The surface the binder covers is a strand edge with its neighboring loops and one face of a helix, on the osmotically-inducible lipoprotein OsmE from *Pseudomonas*. The binder is a nanobody. All structures here are modelled, and every statement about binding is a computed prediction, not a measurement. Numbering runs sequentially along each chain as shown.

Target sequence: MTQQLLAATGLLACLAGCAGMNETYRTFADQPLVAQVHKGMSQQEVQSIAGAPLATQARSADQGTCNDYQLSKAGRQQAYHVSFDVAGRVDHTGFTSCSERESEERARASTGYGGMGGGGY
Starting binder sequence: QVQLQESGGGLVQAGGSLRLSCAASGRTSSIYFYGWFRQAPGKEREFVATITVRYDITYYTDSVKGRFTISRDNAKNTVYLQMNSLKPDDTAVYYCAAANSSYVLLGDISSYDYWGQGTQVTVSS

In the starting model, CDR3 lies along the target strand Leu54–Ala58. The backbones of binder residues Ser102, Val104 and Leu106 hydrogen-bond with those of target Ala58, Thr56 and Leu54. CDR2 covers the helix residues Gln43 and Gln47, the strand residues Thr65 and Asn67, and the loop around Gly64. Its Tyr59 sits centrally, touching Gln43, Pro53, Thr56 and Asn67. Each trial below modifies the template, meaning the best design so far.

### Trial 1: D56G, S102T, L105R

Asp56, in CDR2, has no steady target contact. In CDR3, Ser102 pairs with Ala58 through its backbone, and Leu105 packs on Ala55. Due to D56G, S102T and L105R together, the predicted interaction is reinforced, and the triple mutant becomes the template. Thr102 keeps the backbone pairing and also packs on Ala58, while Arg105 reaches both Leu54 and Ala55. Gly56 still touches nothing, and Tyr32 loses its contact with Ala58. The extra methyl group of threonine probably helps, though the three mutations are not separated.

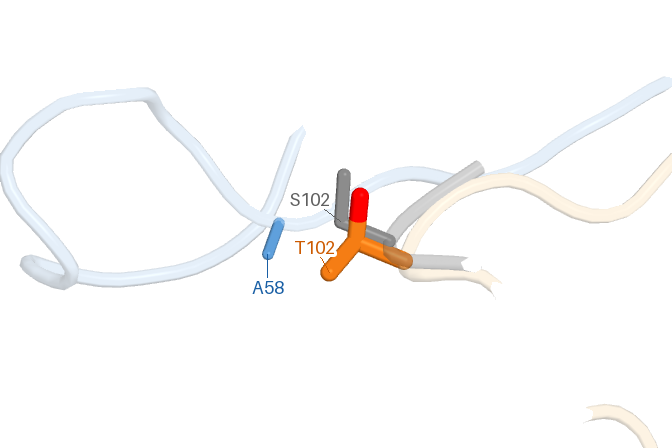
S102T beside target Ala58, with the old side chain in gray, the new one in orange and the target in blue. Throughout, dashed lines are the polar contacts of just the one model drawn; a bond that most other predictions lack is treated as absent in the text.

### Trial 2: R54S, T102S

Arg54, in CDR2, makes no steady contact in this template. Thr102 pairs with Ala58 and packs on it. Here is the call for R54S with T102S: predicted binding is down, and the template stays. Ser102 retains the backbone hydrogen bond but not the packing. Tyr32 regains Ala58 and Tyr55 gains Val86, evidently without compensating. The smaller side chain at 102 is a plausible cause, but the loss of arginine may contribute.

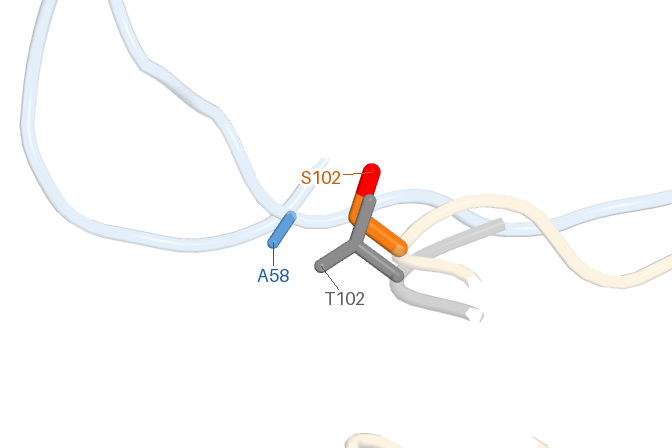
T102S beside target Ala58.

### Trial 3: Y103R, L106Q

Both positions are in CDR3. Tyr103 packs on Ala55 and Gln57; Leu106 packs on Pro53 and pairs with Leu54 through its backbone. With Y103R and L106Q in place, the target is predicted to be engaged worse than by the template, which is retained. Yet the new side chains gain contacts: Arg103 forms a salt bridge with Asp68 and a hydrogen bond to Gln57, and Gln106 hydrogen-bonds to Thr56. Meanwhile Tyr59 loses its hydrogen bonds to Gln43 and Thr56 and its packing on Thr56. Placing a polar side chain against Pro53 and Leu54 may also carry a cost.

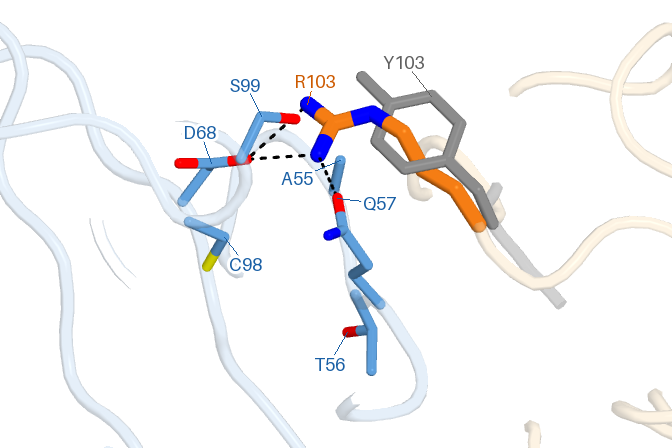
Y103R near target residues Ala55, Gln57 and Asp68.

### Trial 4: T102L, L106F

The template has Thr102 on Ala58 and Leu106 on Pro53, each also pairing through its backbone with the target strand. Consider T102L with L106F. Relative to the template, the predicted affinity of this binder for the target is lowered by a large margin, and the pair is dropped. The model no longer settles on a reliable placement, so there are no new contacts to interpret. Both replacements are bulkier, and the strand may not accommodate them together.

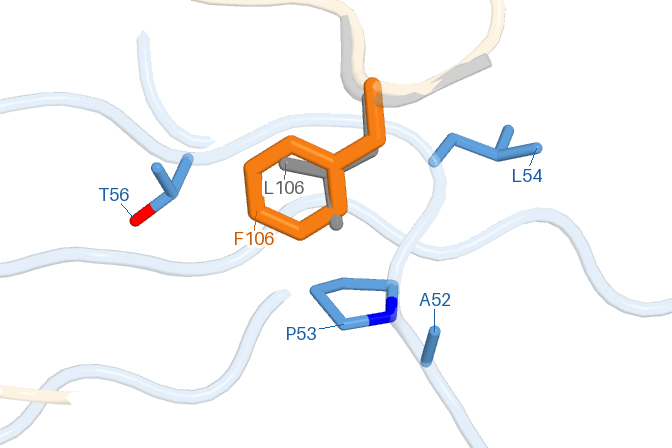
L106F near target residues Pro53, Leu54 and Thr56.

### Trial 5: Y55F, V104I

Tyr55, in CDR2, packs on Gly64. Val104, in CDR3, contributes only its backbone hydrogen bond with Thr56. The predicted affinity of the Y55F, V104I variant, set against the template, comes out ahead, and both mutations are carried forward. Phe55 packs on Gly64 and Val86. Ile104 keeps the backbone pairing and adds packing on Thr56. Added nonpolar contact is the likely benefit, with the share of each mutation unresolved.

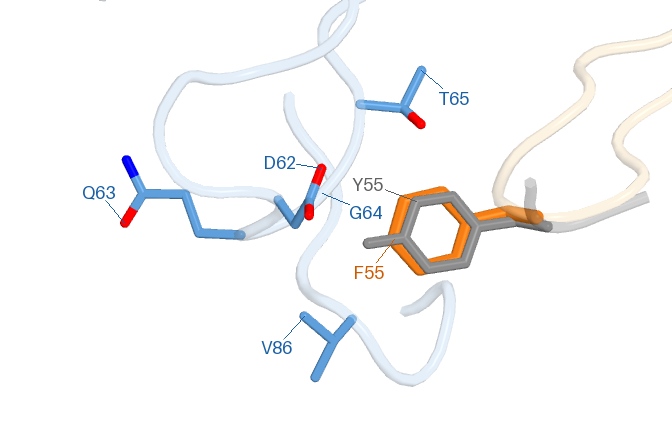
Y55F near target residues Gly64 and Val86.

### Trial 6: I57L, I104S

Ile57, in CDR2, packs on Gln43 and Thr65; Ile104 packs on Thr56 and pairs with its backbone. Once the I57L, I104S variant is considered, binding of the binder to the target is expected to decrease greatly relative to the template, which remains in use. No dependable pose emerges. Serine is smaller and more polar than isoleucine, so lost packing at 104 is a reasonable suspect, but the altered shape at 57 cannot be excluded.

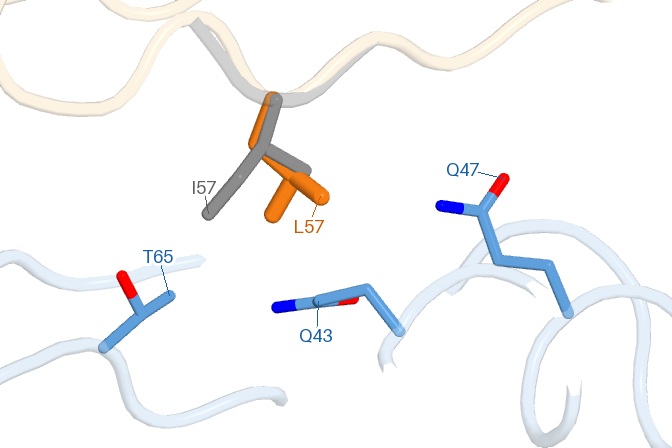
I57L near target residues Gln43, Gln47 and Thr65, with the variant laid onto the earlier design's pose.

### Trial 7: F33Y, F55Y

Phe33, in CDR1, packs on Thr56. Phe55 packs on Gly64 and Val86, and F55Y restores the original tyrosine. Due to F33Y and F55Y, the predicted interaction is reinforced, and the variant becomes the template. Tyr33 keeps the same packing on Thr56. Tyr55 gives up Val86 but gains a hydrogen bond to the backbone of Gly64, a likely contributor. The contacts do not show what the hydroxyl at 33 adds.

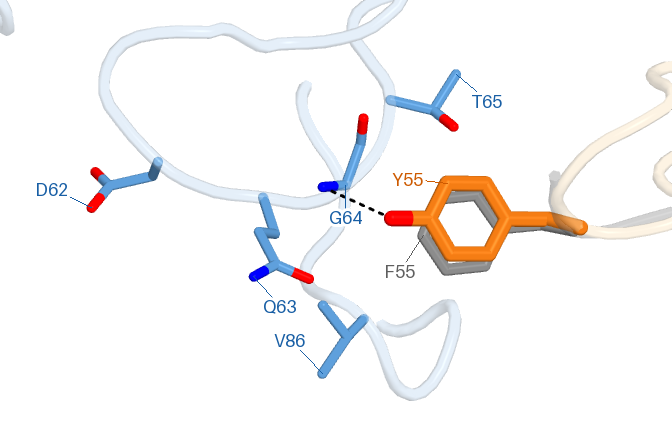
F55Y near target residues Gly64 and Val86.

### Trial 8: R105K, L106F

Arg105 packs on Leu54 and Ala55; beside it, Leu106 packs on Pro53 and pairs with Leu54. Here is the call for R105K with L106F: predicted binding is down, and the template stands. Lys105 reproduces the arginine's contacts, and Phe106 spreads over Pro53, Leu54, Ala55 and Thr56. Arg54 also gains a salt bridge with Asp62, Tyr55 a hydrogen bond to the backbone of Asp62, and Tyr32 packing on Ala58. These contacts do not explain the decline.

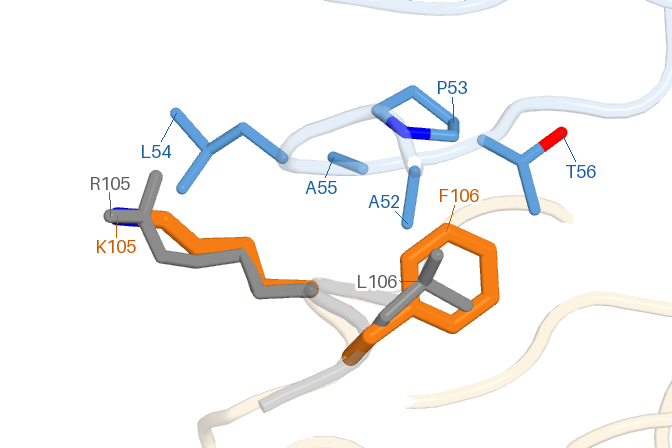
L106F and R105K near target residues Pro53, Leu54, Ala55 and Thr56.

### Trial 9: Y55N, Y59H

Tyr55 packs on Gly64 and hydrogen-bonds to its backbone. Tyr59 now packs on Gln47, Pro53, Thr56 and Asn67, with hydrogen bonds to Thr56 and Asn67. With Y55N and Y59H in place, the target is predicted to be engaged worse than by the template, which is kept. Asn55 only grazes Thr65, His59 retains Pro53 alone, and Ile57 loses Thr65. New hydrogen bonds from Tyr33 and Arg54 to the target's backbone do not make up the difference. Two smaller side chains probably leave part of the surface uncovered.

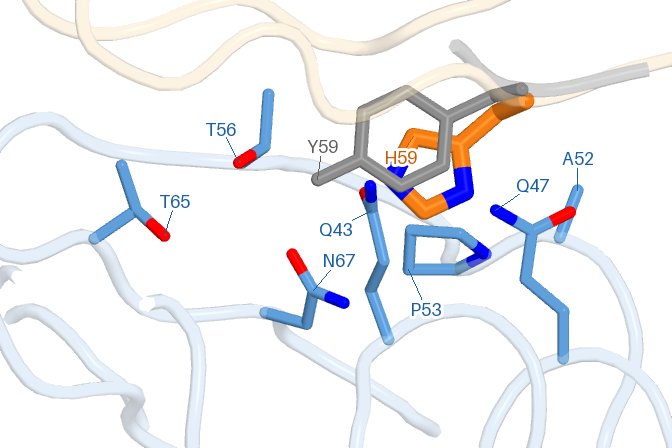
Y59H near target residues Gln47, Pro53, Thr56 and Asn67.

### Trial 10: T102I, Y103W

Thr102 packs on Ala58 and pairs with its backbone, while Tyr103 packs on Ala55 and Gln57. Consider T102I with Y103W. Relative to the template, the predicted affinity of this binder for the target is lowered, and neither mutation is adopted. Ile102 keeps its backbone pairing but not its packing. Trp103 holds its contacts and adds a hydrogen bond to Asp68. Elsewhere, Thr58 loses its backbone hydrogen bond to Gln47, Tyr59 its packing on Gln47, and Arg105 its packing on Ala55. The bulkier side chains may disturb these neighbors, despite new contacts from Tyr32, Tyr33 and Arg54.

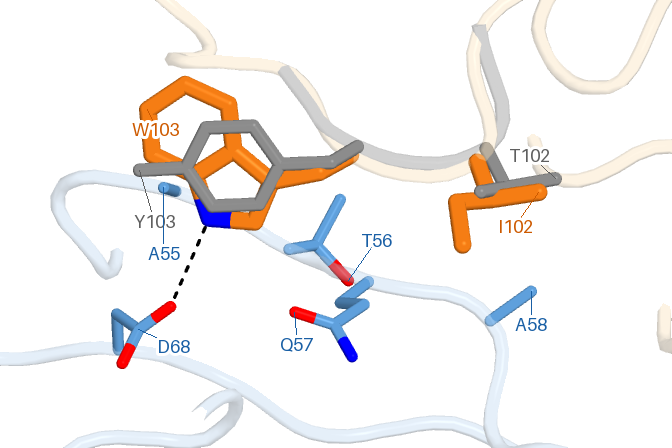
Y103W and T102I near target residues Ala55, Gln57, Ala58 and Asp68.

### Trial 11: I57L, Y59D

Ile57 packs on Gln43 and Thr65, next to the broad contact of Tyr59 with Gln47, Pro53, Thr56 and Asn67. The predicted affinity of the I57L, Y59D variant, set against the template, comes out far behind, so the template is unchanged. The model gives no trustworthy placement. Aspartate is small and charged and lacks the aromatic ring, which makes it a poor stand-in for Tyr59; I57L may add to the damage.

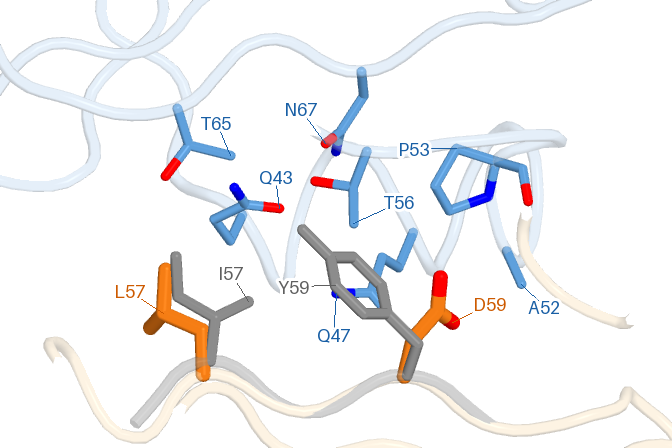
Y59D and I57L near target residues Gln43, Pro53, Thr56, Thr65 and Asn67, with the variant laid onto the earlier design's pose.

### Trial 12: Y55R, I104V

Tyr55 packs on Gly64 and hydrogen-bonds to its backbone; Ile104 packs on Thr56 and pairs with its backbone. Once the Y55R, I104V variant is considered, binding of the binder to the target is expected to stay about level with the template, which is retained. Arg55 still packs on Gly64 and forms a salt bridge with Asp62 and a hydrogen bond to its backbone. Arg54 also bridges to Asp62. Val104 keeps the pairing but loses the packing. Gained charge pairing may offset lost nonpolar contact.

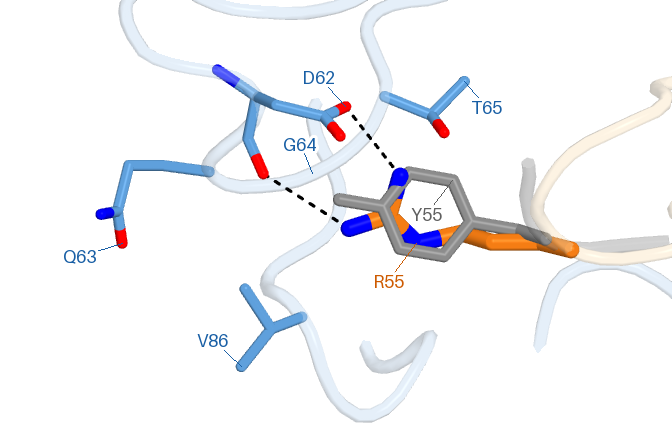
Y55R near target residues Asp62 and Gly64.

### Trial 13: R54Y, Y59M, L106W

Arg54 hydrogen-bonds to Gln63, Tyr59 holds its central contacts, and Leu106 packs on Pro53 while pairing with Leu54. Due to R54Y, Y59M and L106W, the predicted interaction is severely undermined, and the template stays. No reliable pose is found. Methionine cannot replace the aromatic ring and hydroxyl of Tyr59, and tryptophan is much larger than leucine, but the trial does not say which change matters most.

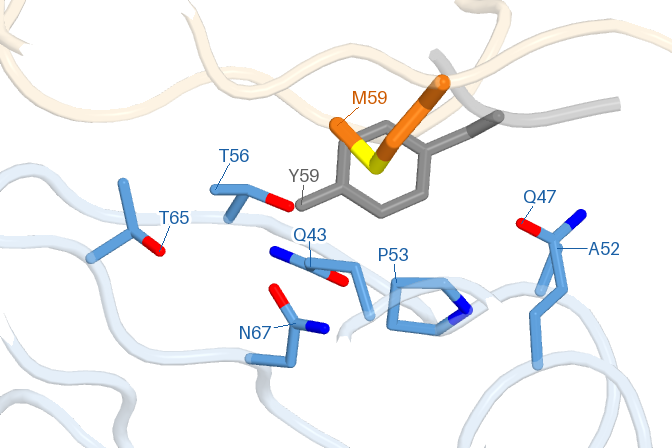
Y59M near target residues Gln47, Pro53, Thr56 and Asn67.

### Trial 14: Y55A, I57T, Y59T

All three positions are in CDR2: Tyr55 on Gly64, Ile57 on Gln43 and Thr65, and Tyr59 across Gln47, Pro53, Thr56 and Asn67. Here is the call for Y55A, I57T and Y59T: predicted binding is sharply down, and the template holds. Ala55 makes only marginal contact with Gln63 and Val86, Thr57 keeps Gln43 alone, and Thr59 keeps only Pro53. Thr58 also loses its backbone hydrogen bond to Gln47, although Tyr60 gains one there. Trimming three side chains at once probably removes too much packing.

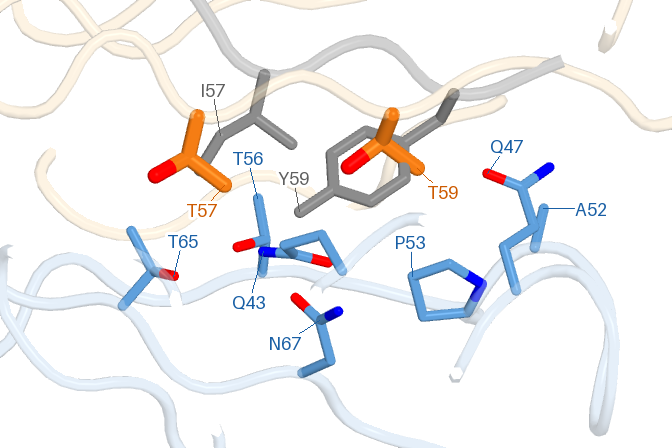
Y59T and I57T near target residues Gln43, Pro53, Thr56, Thr65 and Asn67.

### Trial 15: Y55I, Y59S

Tyr55 again starts on Gly64, and Tyr59 on its four-residue patch. With Y55I and Y59S in place, the target is predicted to be engaged worse than by the template. Ile55 packs on Gly64 and Val86, but Ser59 barely meets Gln47, Ala52 and Pro53. Ile57 loses Thr65, Thr58 its backbone hydrogen bond to Gln47, and Arg105 its packing on Ala55. The small serine probably leaves the center poorly filled, and a new salt bridge from Arg54 to Asp62 does not rescue it.

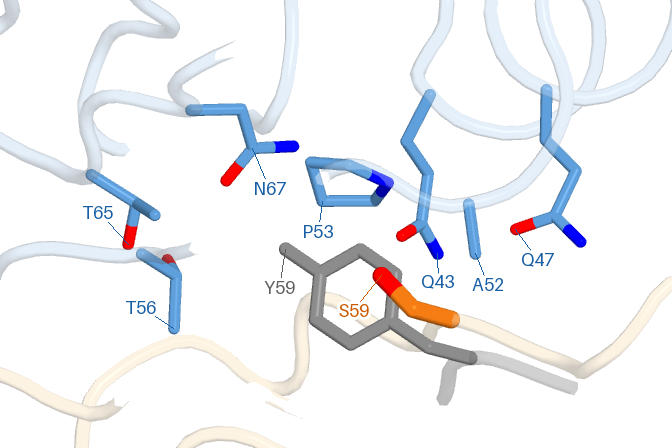
Y59S near target residues Gln47, Ala52, Pro53, Thr56 and Asn67.

### Final design

The best design is the template set in trial 7. It is predicted to bind far better than the start, from which it differs by F33Y, D56G, S102T, V104I and L105R.

Final binder sequence: QVQLQESGGGLVQAGGSLRLSCAASGRTSSIYYYGWFRQAPGKEREFVATITVRYGITYYTDSVKGRFTISRDNAKNTVYLQMNSLKPDDTAVYYCAAANSTYIRLGDISSYDYWGQGTQVTVSS

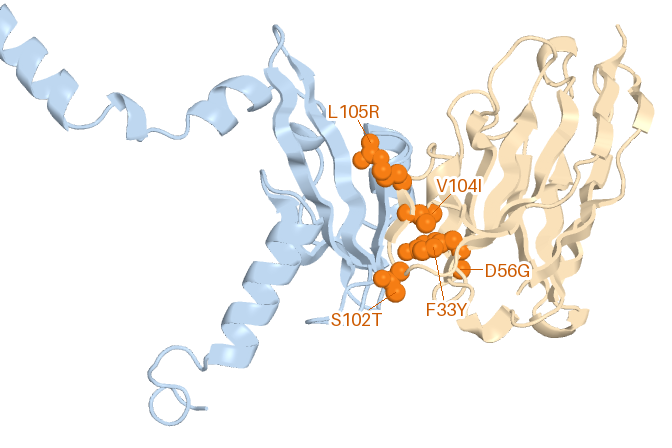
The whole final complex, with the target in pale blue, the binder in pale orange and the side chains that differ from the start as orange spheres.

### What this target wants from a binder

The predictions favor a CDR3 that pairs with the strand Leu54–Ala58 and carries side chains of fitted size. Threonine suits position 102, where serine, leucine and isoleucine all appear in weaker variants. Leucine suits 106: glutamine, phenylalanine and tryptophan each accompany a decline. Tyrosine is favored at 103 over arginine or tryptophan, even though those add polar contacts. Position 104 seems to want a branched nonpolar side chain; isoleucine and valine are both tolerated, while serine appears in a failed pair. Arginine at 105 belongs to an improved set.

In CDR2, Tyr59 looks like the anchor. Histidine, aspartate, methionine, threonine and serine all coincide with losses, so a large aromatic side chain with a hydroxyl is the safest choice. Isoleucine is preferred at 57, since leucine and threonine occur only in much weaker variants. Position 55 is more permissive: tyrosine, phenylalanine and arginine are all compatible with good predictions, whereas asparagine, alanine and isoleucine are not supported. Arginine at 54 is worth keeping, though its contacts shift between models.

Because every trial combines mutations, these preferences remain provisional. What the predictions advise against is shrinking the CDR2 contacts, enlarging 102 or 106, and trusting an added hydrogen bond or salt bridge to repay lost packing.